Biochemist: The target is an Asp/Glu racemase from Cohaesibacter: MSFSFLHSANSNIALFSKALEGAGVEPQQHVVRNDLLLEVTAKGQIDAPLSEAISAAITTTAKDVDLVLLTCSSLSPVADTLKADGVPVERTDGLLARAVLGDALAKGEGSKLVILVAAPTTTGLTRSLFERCRAEMGADRVPLEVELLPNVWDIFLSGDVEGYKSALTKALDRFLATSDASHIALGQASMGPALDGCSDPKAAAVWTVAGATRDFLTASDQAL

The starting binder is a nanobody, numbered sequentially along its chain: QVQLVESGGGLVRPGGSLRLSCAASGSISNIRLMGWYRQAPGKQRELVARIASPEYIKYADSVKGRFTISRDNAKNAVYLQMNSLKPEDTAVYYCNALEFRFGPIHYWGQGTQVTVSS

Predicted structure:
């Protein structure tokens, strides 16, 4: 199976390449469209011209592969529309949602899913994605909460990558120390690296976008 | 579980035509791509054609212009029209369905023999 990544930031090349180390799979290409992210950020919404530009980026990337993996949550509403129209695209936060909800459903009663986000503006988008995936999977019995980790996103926006990672690590350790959730997921790909600094042993069980993407891409080696 | 049932294989002379059909049944709501692979004796299985939708079709270079894939979503079926057949097209042809829900999972039919011989 051939695939390509469509990213909105160059940093996602390294993030997803590291996640695939030793997996025995590699993308045909990494396509980066930072201009689209800058435009959605500047407009605060996806208008018709921007939707057409995002659609063209997805469909062009899909031309020569079996699947395009879109790694940007902000662009992903357009991917949902194209997927419904038969375009071979998947959003990577959707891979996370299906993976963690599937595991929580298999565990049965007592399961509880918390999704952590860093950006205040993504709380609604993340909730909508996970609630839709829950309904589609027949997993409505799984309690689901989206929690914002406060006071970290401004650090990211300032360009202080190490400060963002450090503040996230601290917030994650605090959350892990007191959480009774059976399943904890990081709703944004950028949050994953902060787990490396966590001291709570539950950090090893936290679900990430990049980890779920690796698991998805390697699942074809399993006999069912 | 997905079941795939092929039909339409047979013996044909060089330059002839065959039409392969495959119907999918079972848990088919997550099938994103359907297609045809082939395996000649002593060779590895290779892609012949795949389809997501009429706008997203891929052919092997060796069959471009001679073979046409189509899909009927209402019947959950895929078809391969094979024209201008050559002896090199002799193989077992396998229907394939590919889902992406939890991973890129392939489902296979049992195969249908295509023999191109004078």
């Amino acid at each position: 199976m051939s695939f390509s990544f469509l990213h909105s930031a160059n940093s996602n090349i390294a993030l997803f390449s590291k996640a695939l180390e030793g997996a025995g799979v590699e993308p045909q290409q990494h396509v980066v469209r930072n201009d689209l992210l800058l435009e959605v950020t500047a407009k605060g919404q996806i208008d018709a011209p921007l939707s057409e530009a995002i659609s063209a980026a997805i469909t062009t990337t899909a031309k020569d592969v079996d699947l395009v993996l879109l790694t940007c949550s902000s662009l992903s509403p357009v991917a949902d529309t194209l997927k419904a129209d038969g375009v071979p695209v998947e959003r990577t936060d959707g891979l996370l949602a299906r993976a963690v909800l599937g595991d929580a459903l298999a565990k049965g009663e007592g399961s509880k899913l918390v999704i952590l986000v860093a950006a205040p503006t993504t709380t609604g988008l993340t909730r909508s994605l996970f609630e839709r995936c829950r309904a589609e999977m027949g997993a409505d019995r799984v309690p689901l909460e989206v929690e914002l980790l406060p006071n970290v996103w401004d650090i990211f926006l300032s360009g202080d990558v190490e400060g963002y990672k450090s503040a996230l690590t601290k917030a994650l350790d605090r959350f892990l120390a007191t959480s009774d959730a059976s399943h904890i997921a990081l709703g944004q790909a950028s949050m994953g690296p902060a787990l490396d600094g966590c001291s709570d042993p539950k950090a090893a069980a936290v679900w990430t976008v990049a980890g779920a993407t690796r698991d998805f891409l390697t699942a074809s080696d399993q006999a069912l | 579980q997905v079941q795939l049932v092929e039909s339409g294989g047979g013996l044909v002379r060089p330059g002839g035509s065959l039409r392969l059909s495959c119907a999918a049944s079972g848990s088919i709501s997550n099938i994103r791509l359907m297609g045809w692979y082939r395996q000649a004796p002593g060779k590895q299985r290779e892609l012949v054609a795949r389809i997501a939708s009429p706008e997203y079709i891929k052919y092997a270079d060796s069959v471009k212009g001679r073979f046409t894939i189509s899909r009927d979503n209402a019947k959950n079926a895929v078809y391969l029209q094979m024209n201008s057949l050559k002896p090199e097209d002799t193989a077992v042809y396998y229907c394939n369905a590919l889902e992406f829900r939890f991973g890129p999972i392939h489902y296979w039919g049992q195969g249908t023999q295509v023999t191109v011989s004078s």

Where does it sit?

Structural biologist: Its CDR1 and CDR2 meet the target around T59 to D66 and K83 to E90, while CDR3 covers target M1, L67, R98, M137 and F216. Every structure and binding outcome here comes from computation, not experiment.

Biochemist: What happens with R to I at position 32 and P to M at 104?

Structural biologist: Binder R32 forms a salt bridge with target E90, hydrogen-bonds to the V87 backbone and lies against K83, despite their like charges. Binder P104 rests on target M1, F216 and L217. The mutant comes out behind the starting design in the prediction. It has no reliable pose; losing arginine's polar contacts may hurt, but either mutation could be responsible.

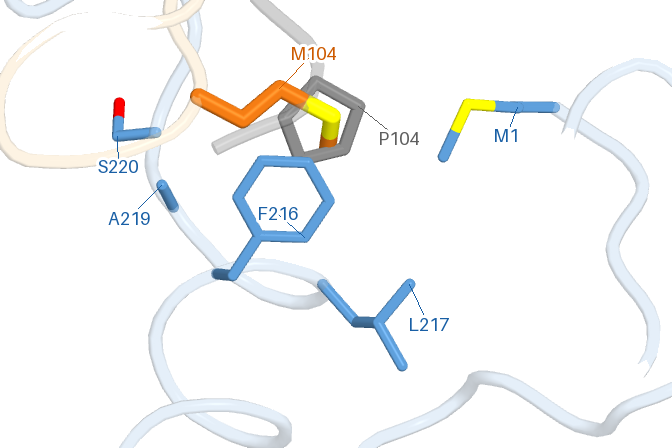
P to M at position 104 near target M1, F216 and L217, with the old side chain gray, the new one orange and target residues blue. Only one of the repeated predictions is pictured each time, with dashes for its possible hydrogen bonds; the text counts only contacts that most of the models share.

Biochemist: And F to L at position 102?

Structural biologist: Binder F102 lies against target R98 and M137. Predicted binding is reduced. The pose is uncertain, but leucine may cover those long side chains less well than a ring.

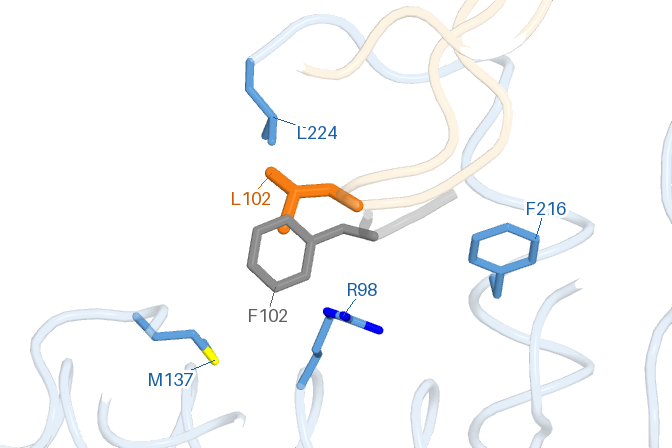
F to L at position 102, with target R98 and M137.

Biochemist: What about A to Y at position 52, S to Y at 53 and P to F at 104?

Structural biologist: Binder A52 and S53 graze target G86, A52 also brushes P88, and binder P104 sits on the target's M1 and F216 patch. The calculation disfavors this mutant and cannot place it confidently. Three added rings may be too bulky.

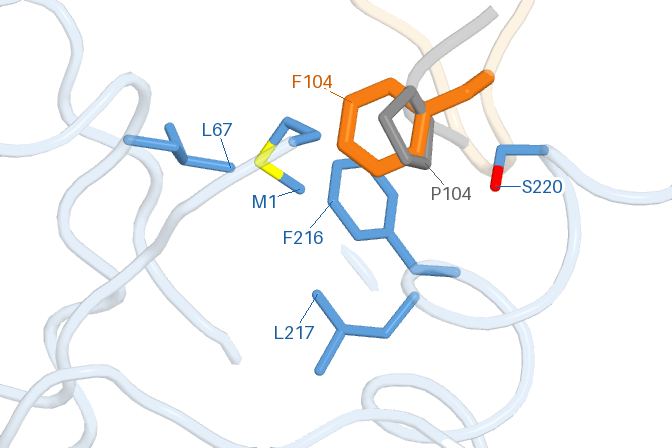
P to F at position 104, overlaid on the earlier pose near target M1, L67 and F216.

Biochemist: R to G at position 101?

Structural biologist: Binder R101 only skims target R98, E136, M137 and F216. The modelled interaction gets weaker. With no dependable pose, I can only suggest that glycine loosens the loop.

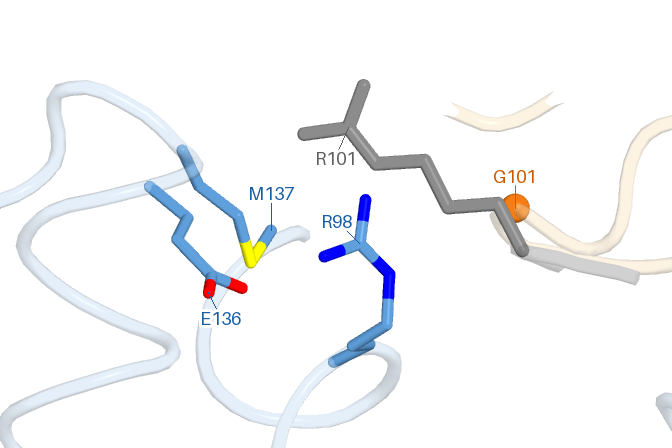
R to G at position 101, with target R98, E136 and M137.

Biochemist: And R to Y at position 101?

Structural biologist: This replaces the same lightly engaged arginine. Predicted binding is greatly improved, making this the best design so far. Binder Y101 lies against target R98 and makes a backbone hydrogen bond to it. Binder F100 gains target M1, while binder R50 loses its hydrogen bond to the target's V65 backbone. A ring probably suits target R98 better than another positive charge.

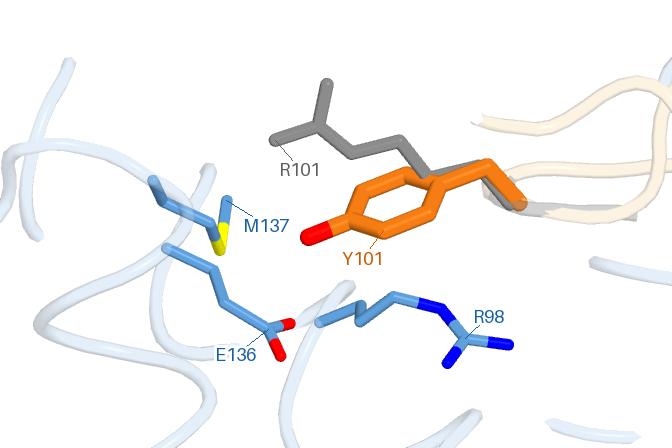
R to Y at position 101, with target R98, E136 and M137.

Biochemist: On that background, H to L at position 106?

Structural biologist: Binder H106 just reaches target Q222. The mutant falls far behind in the prediction and has no trustworthy pose. That faint contact doesn't explain so large a loss.

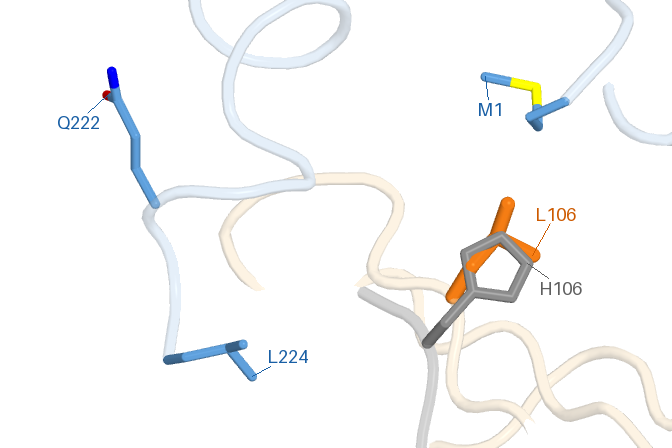
H to L at position 106, with target M1, Q222 and L224.

Biochemist: How about I to T at position 28, Y to F at 56 and F to L at 102?

Structural biologist: Binder I28 has no stable contact, Y56 rests on target A62, V87 and P88, and F102 on target R98 and M137. The modelled interface improves, and all three mutations carry forward. Binder F56 adds target T59 and K63, T28 stays clear, and L102 makes only glancing contacts. Binder R50 regains its bond to target V65. Dropping the hydroxyl may suit the largely nonpolar patch, but no mutation is isolated, and leucine at 102 is disfavored on its own in the starting design.

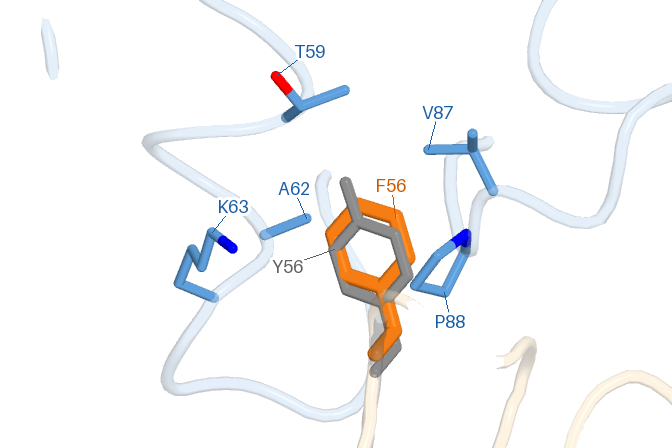
Y to F at position 56, with target T59, A62, K63, V87 and P88.

Biochemist: R to Y at position 32, F to L at 100 and L to I at 102?

Structural biologist: Binder R32 bonds to target E90 and the V87 and V89 backbones. Binder F100 covers target M1, L67 and F216, while binder L102 touches only lightly. The calculation strongly disfavors the mutant. No pose is convincing, perhaps because a polar anchor and a hydrophobic ring disappear together.

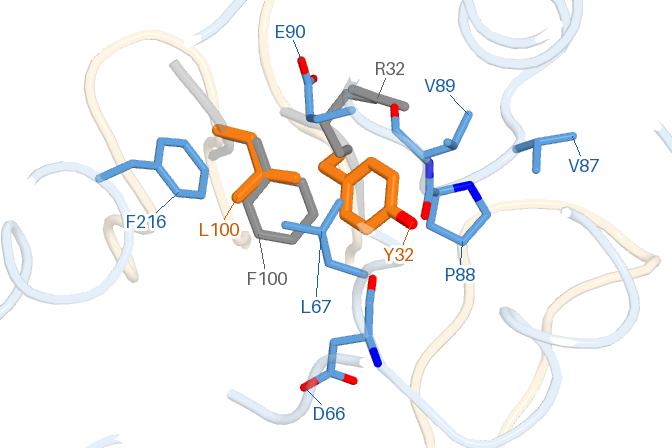
R to Y at position 32 and F to L at 100, overlaid on the earlier pose near target L67, E90 and F216.

Biochemist: What does E to P at position 55 do?

Structural biologist: Binder E55 brushes target K63. This mutant comes out ahead in the prediction and becomes the best design so far. Proline makes no lasting contact itself, but binder S53 now presses against target G86 and hydrogen-bonds to its backbone. Proline may hold CDR2 in a helpful shape.

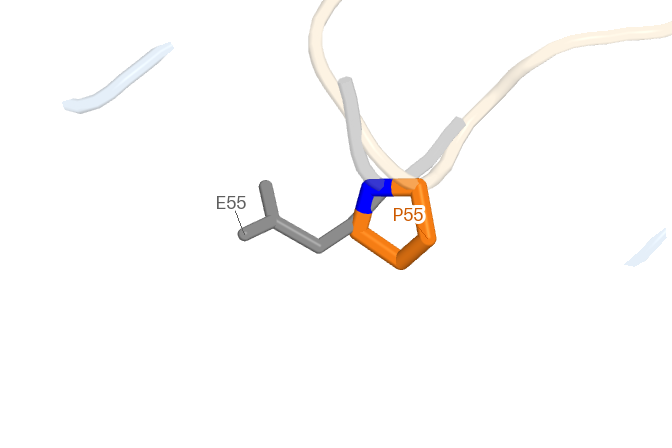
E to P at position 55, with no target residue near enough to draw.

Biochemist: R to Y at position 50?

Structural biologist: Binder R50 lies against target D66 and forms a salt bridge with it. Predicted binding is reduced. Tyrosine still touches that aspartate, and binder K58 takes up a salt bridge to it, apparently an incomplete substitute for arginine's.

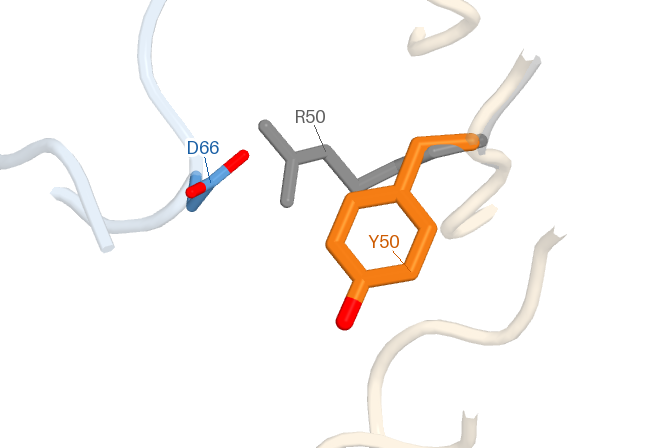
R to Y at position 50, with target D66.

Biochemist: And F to R at position 100 with G to W at 103?

Structural biologist: Binder F100 sits on target M1, L67 and F216, and binder G103 skims target F216 and A219. The modelled interaction gets much weaker, leaving the pose unresolved. A charge on that hydrophobic patch, tryptophan's bulk, or both could be responsible.

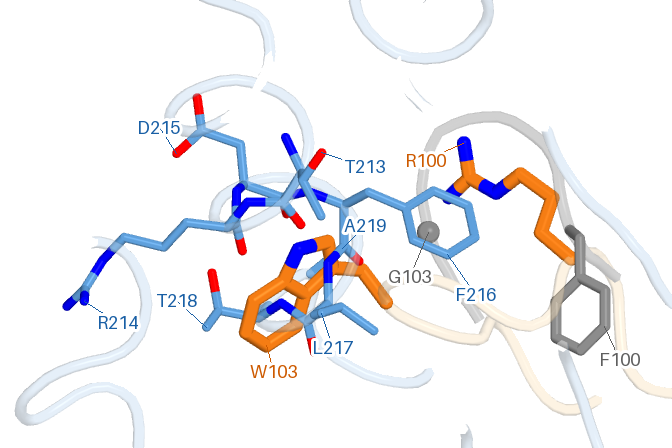
F to R at position 100 and G to W at 103, overlaid on the earlier pose near target F216 and A219.

Biochemist: Y to L at position 101 with H to S at 106?

Structural biologist: Binder Y101 leans on target R98, and binder H106 grazes target D221. The calculation disfavors the pair. Serine keeps that faint contact, while leucine keeps the backbone hydrogen bond but loses the packing against target R98. The missing ring is a plausible cause, though serine may contribute.

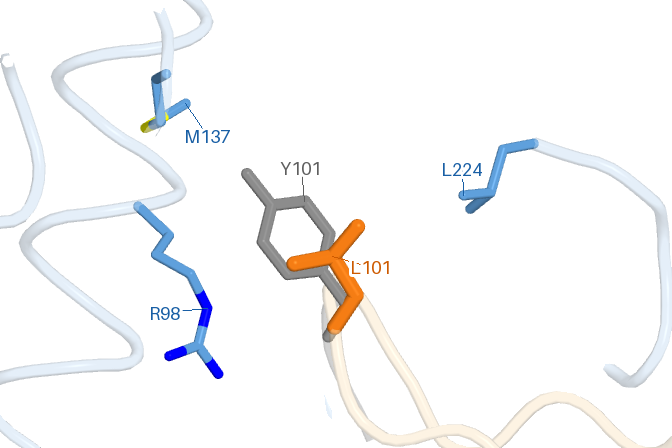
Y to L at position 101, with target R98 and M137.

Biochemist: Y to F at position 101 with G to A at 103?

Structural biologist: Binder Y101 again engages target R98, with binder G103 hovering by target F216 and A219. The modelled interaction gets stronger, so both mutations are kept. Binder F101 retains the hydrogen bond and packing with target R98 and adds M137, and binder A103 settles against target A219. Both add nonpolar contact, so either could account for the gain.

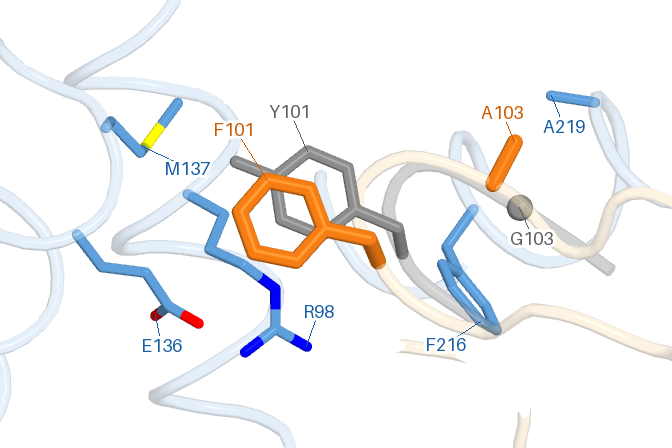
Y to F at position 101 and G to A at 103, with target R98, M137 and A219.

Biochemist: What about L to F at position 98 and I to Y at 105?

Structural biologist: Binder L98 rests on target M1, and binder I105 just reaches target Q222. The modelled interface deteriorates sharply. Phenylalanine still meets target M1 and tyrosine packs against Q222, but binder P104 loses target M1, and binder R32 loses its bond to target V89. The larger rings may push the binder out of its fit.

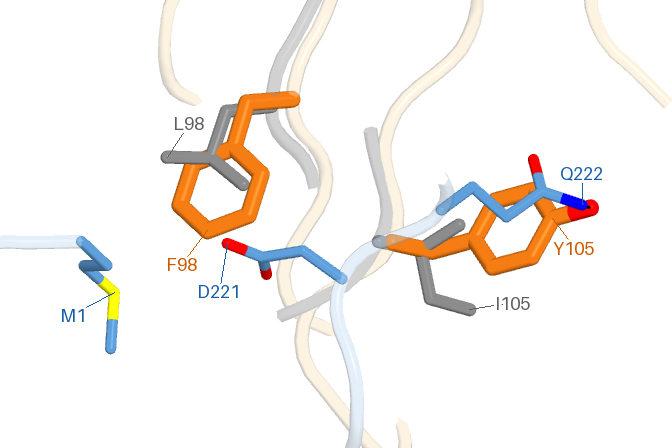
L to F at position 98 and I to Y at 105, with target M1, D221 and Q222.

Biochemist: F to L at position 101, L to F at 102 and H to Y at 106?

Structural biologist: Binder F101 covers target R98 and M137, binder L102 now rests on target R98, and binder H106 brushes target Q222 and L224. The mutant comes out behind in the prediction. Binder L101 keeps only the backbone hydrogen bond, F102 meets target R98 and M137, and Y106 remains peripheral. This suggests a ring at 102 cannot replace one at 101, although the third mutation clouds the comparison.

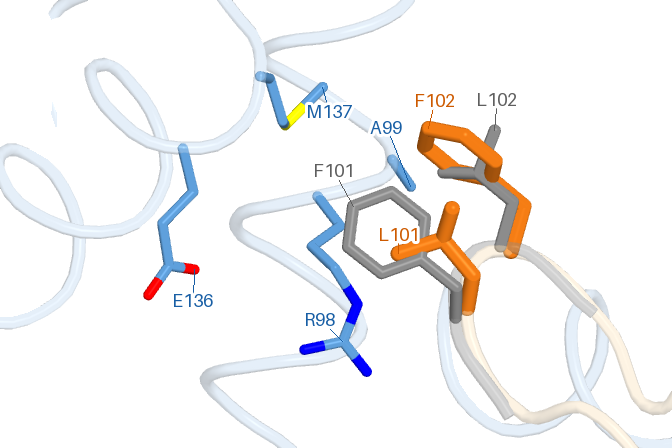
F to L at position 101 and L to F at 102, with target R98 and M137.

Biochemist: L to R at position 33?

Structural biologist: Binder L33 lies against target D66. Predicted binding is greatly reduced. Arginine forms a salt bridge with that aspartate, but binder R50 stops packing against it, and binder A52 loses target P88. A second arginine may crowd a site already served by one.

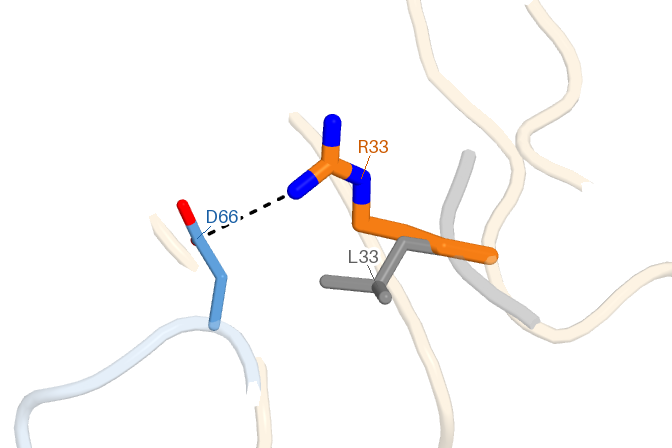
L to R at position 33, with target D66.

Biochemist: F to S at position 56?

Structural biologist: Binder F56 spans target T59, A62, V87 and P88. This mutant is strongly disfavored by the calculation. Serine reaches only target P88, and although binder R50 gains a bond to target V65, binder R32 loses one to target V89. Serine is probably too small and polar for the patch.

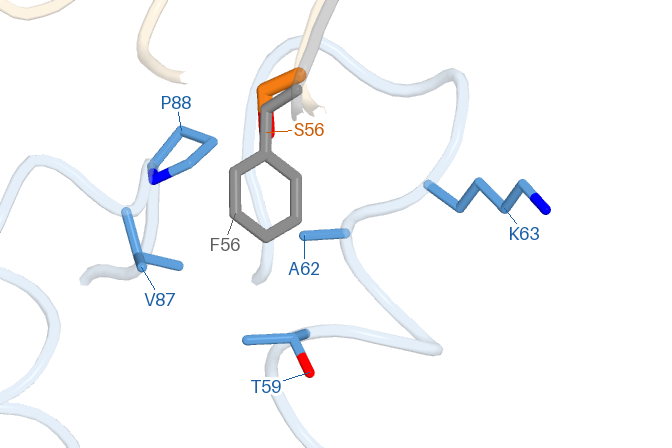
F to S at position 56, with target T59, A62, V87 and P88.

Biochemist: Which design is best overall?

Structural biologist: The one carrying T28, P55, F56, F101, L102 and A103. It comes out far ahead of the start in the prediction, with a confidently modelled interface: QVQLVESGGGLVRPGGSLRLSCAASGSTSNIRLMGWYRQAPGKQRELVARIASPPFIKYADSVKGRFTISRDNAKNAVYLQMNSLKPEDTAVYYCNALEFFLAPIHYWGQGTQVTVSS

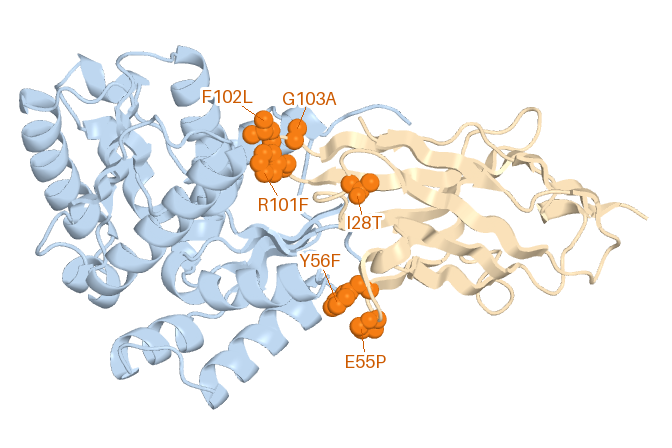
The final complex, with the target pale blue, the binder pale orange and side chains that differ from the start as orange spheres.

Biochemist: So what does this target want from a binder?

Structural biologist: The predictions favor aromatic rings at three binder positions: 56 against target T59, A62, V87 and P88; 100 against target M1, L67 and F216; and 101 against target R98 and M137. They favor keeping binder R50 for target D66, and binder R32 for target E90 and the nearby backbone, although positions 32 and 100 change only alongside others. In the binder's loops, proline at 55 seems to help indirectly, and compact A103 and P104 appear to suit the surface around target F216 and A219.

The calculation disfavors serine at binder position 56, glycine at 101, leucine at 106 and an extra arginine at 33, as well as the combinations that put large rings at 52, 53, 98 or 103 to 105. A new contact seems to be worth little when it displaces those already in place.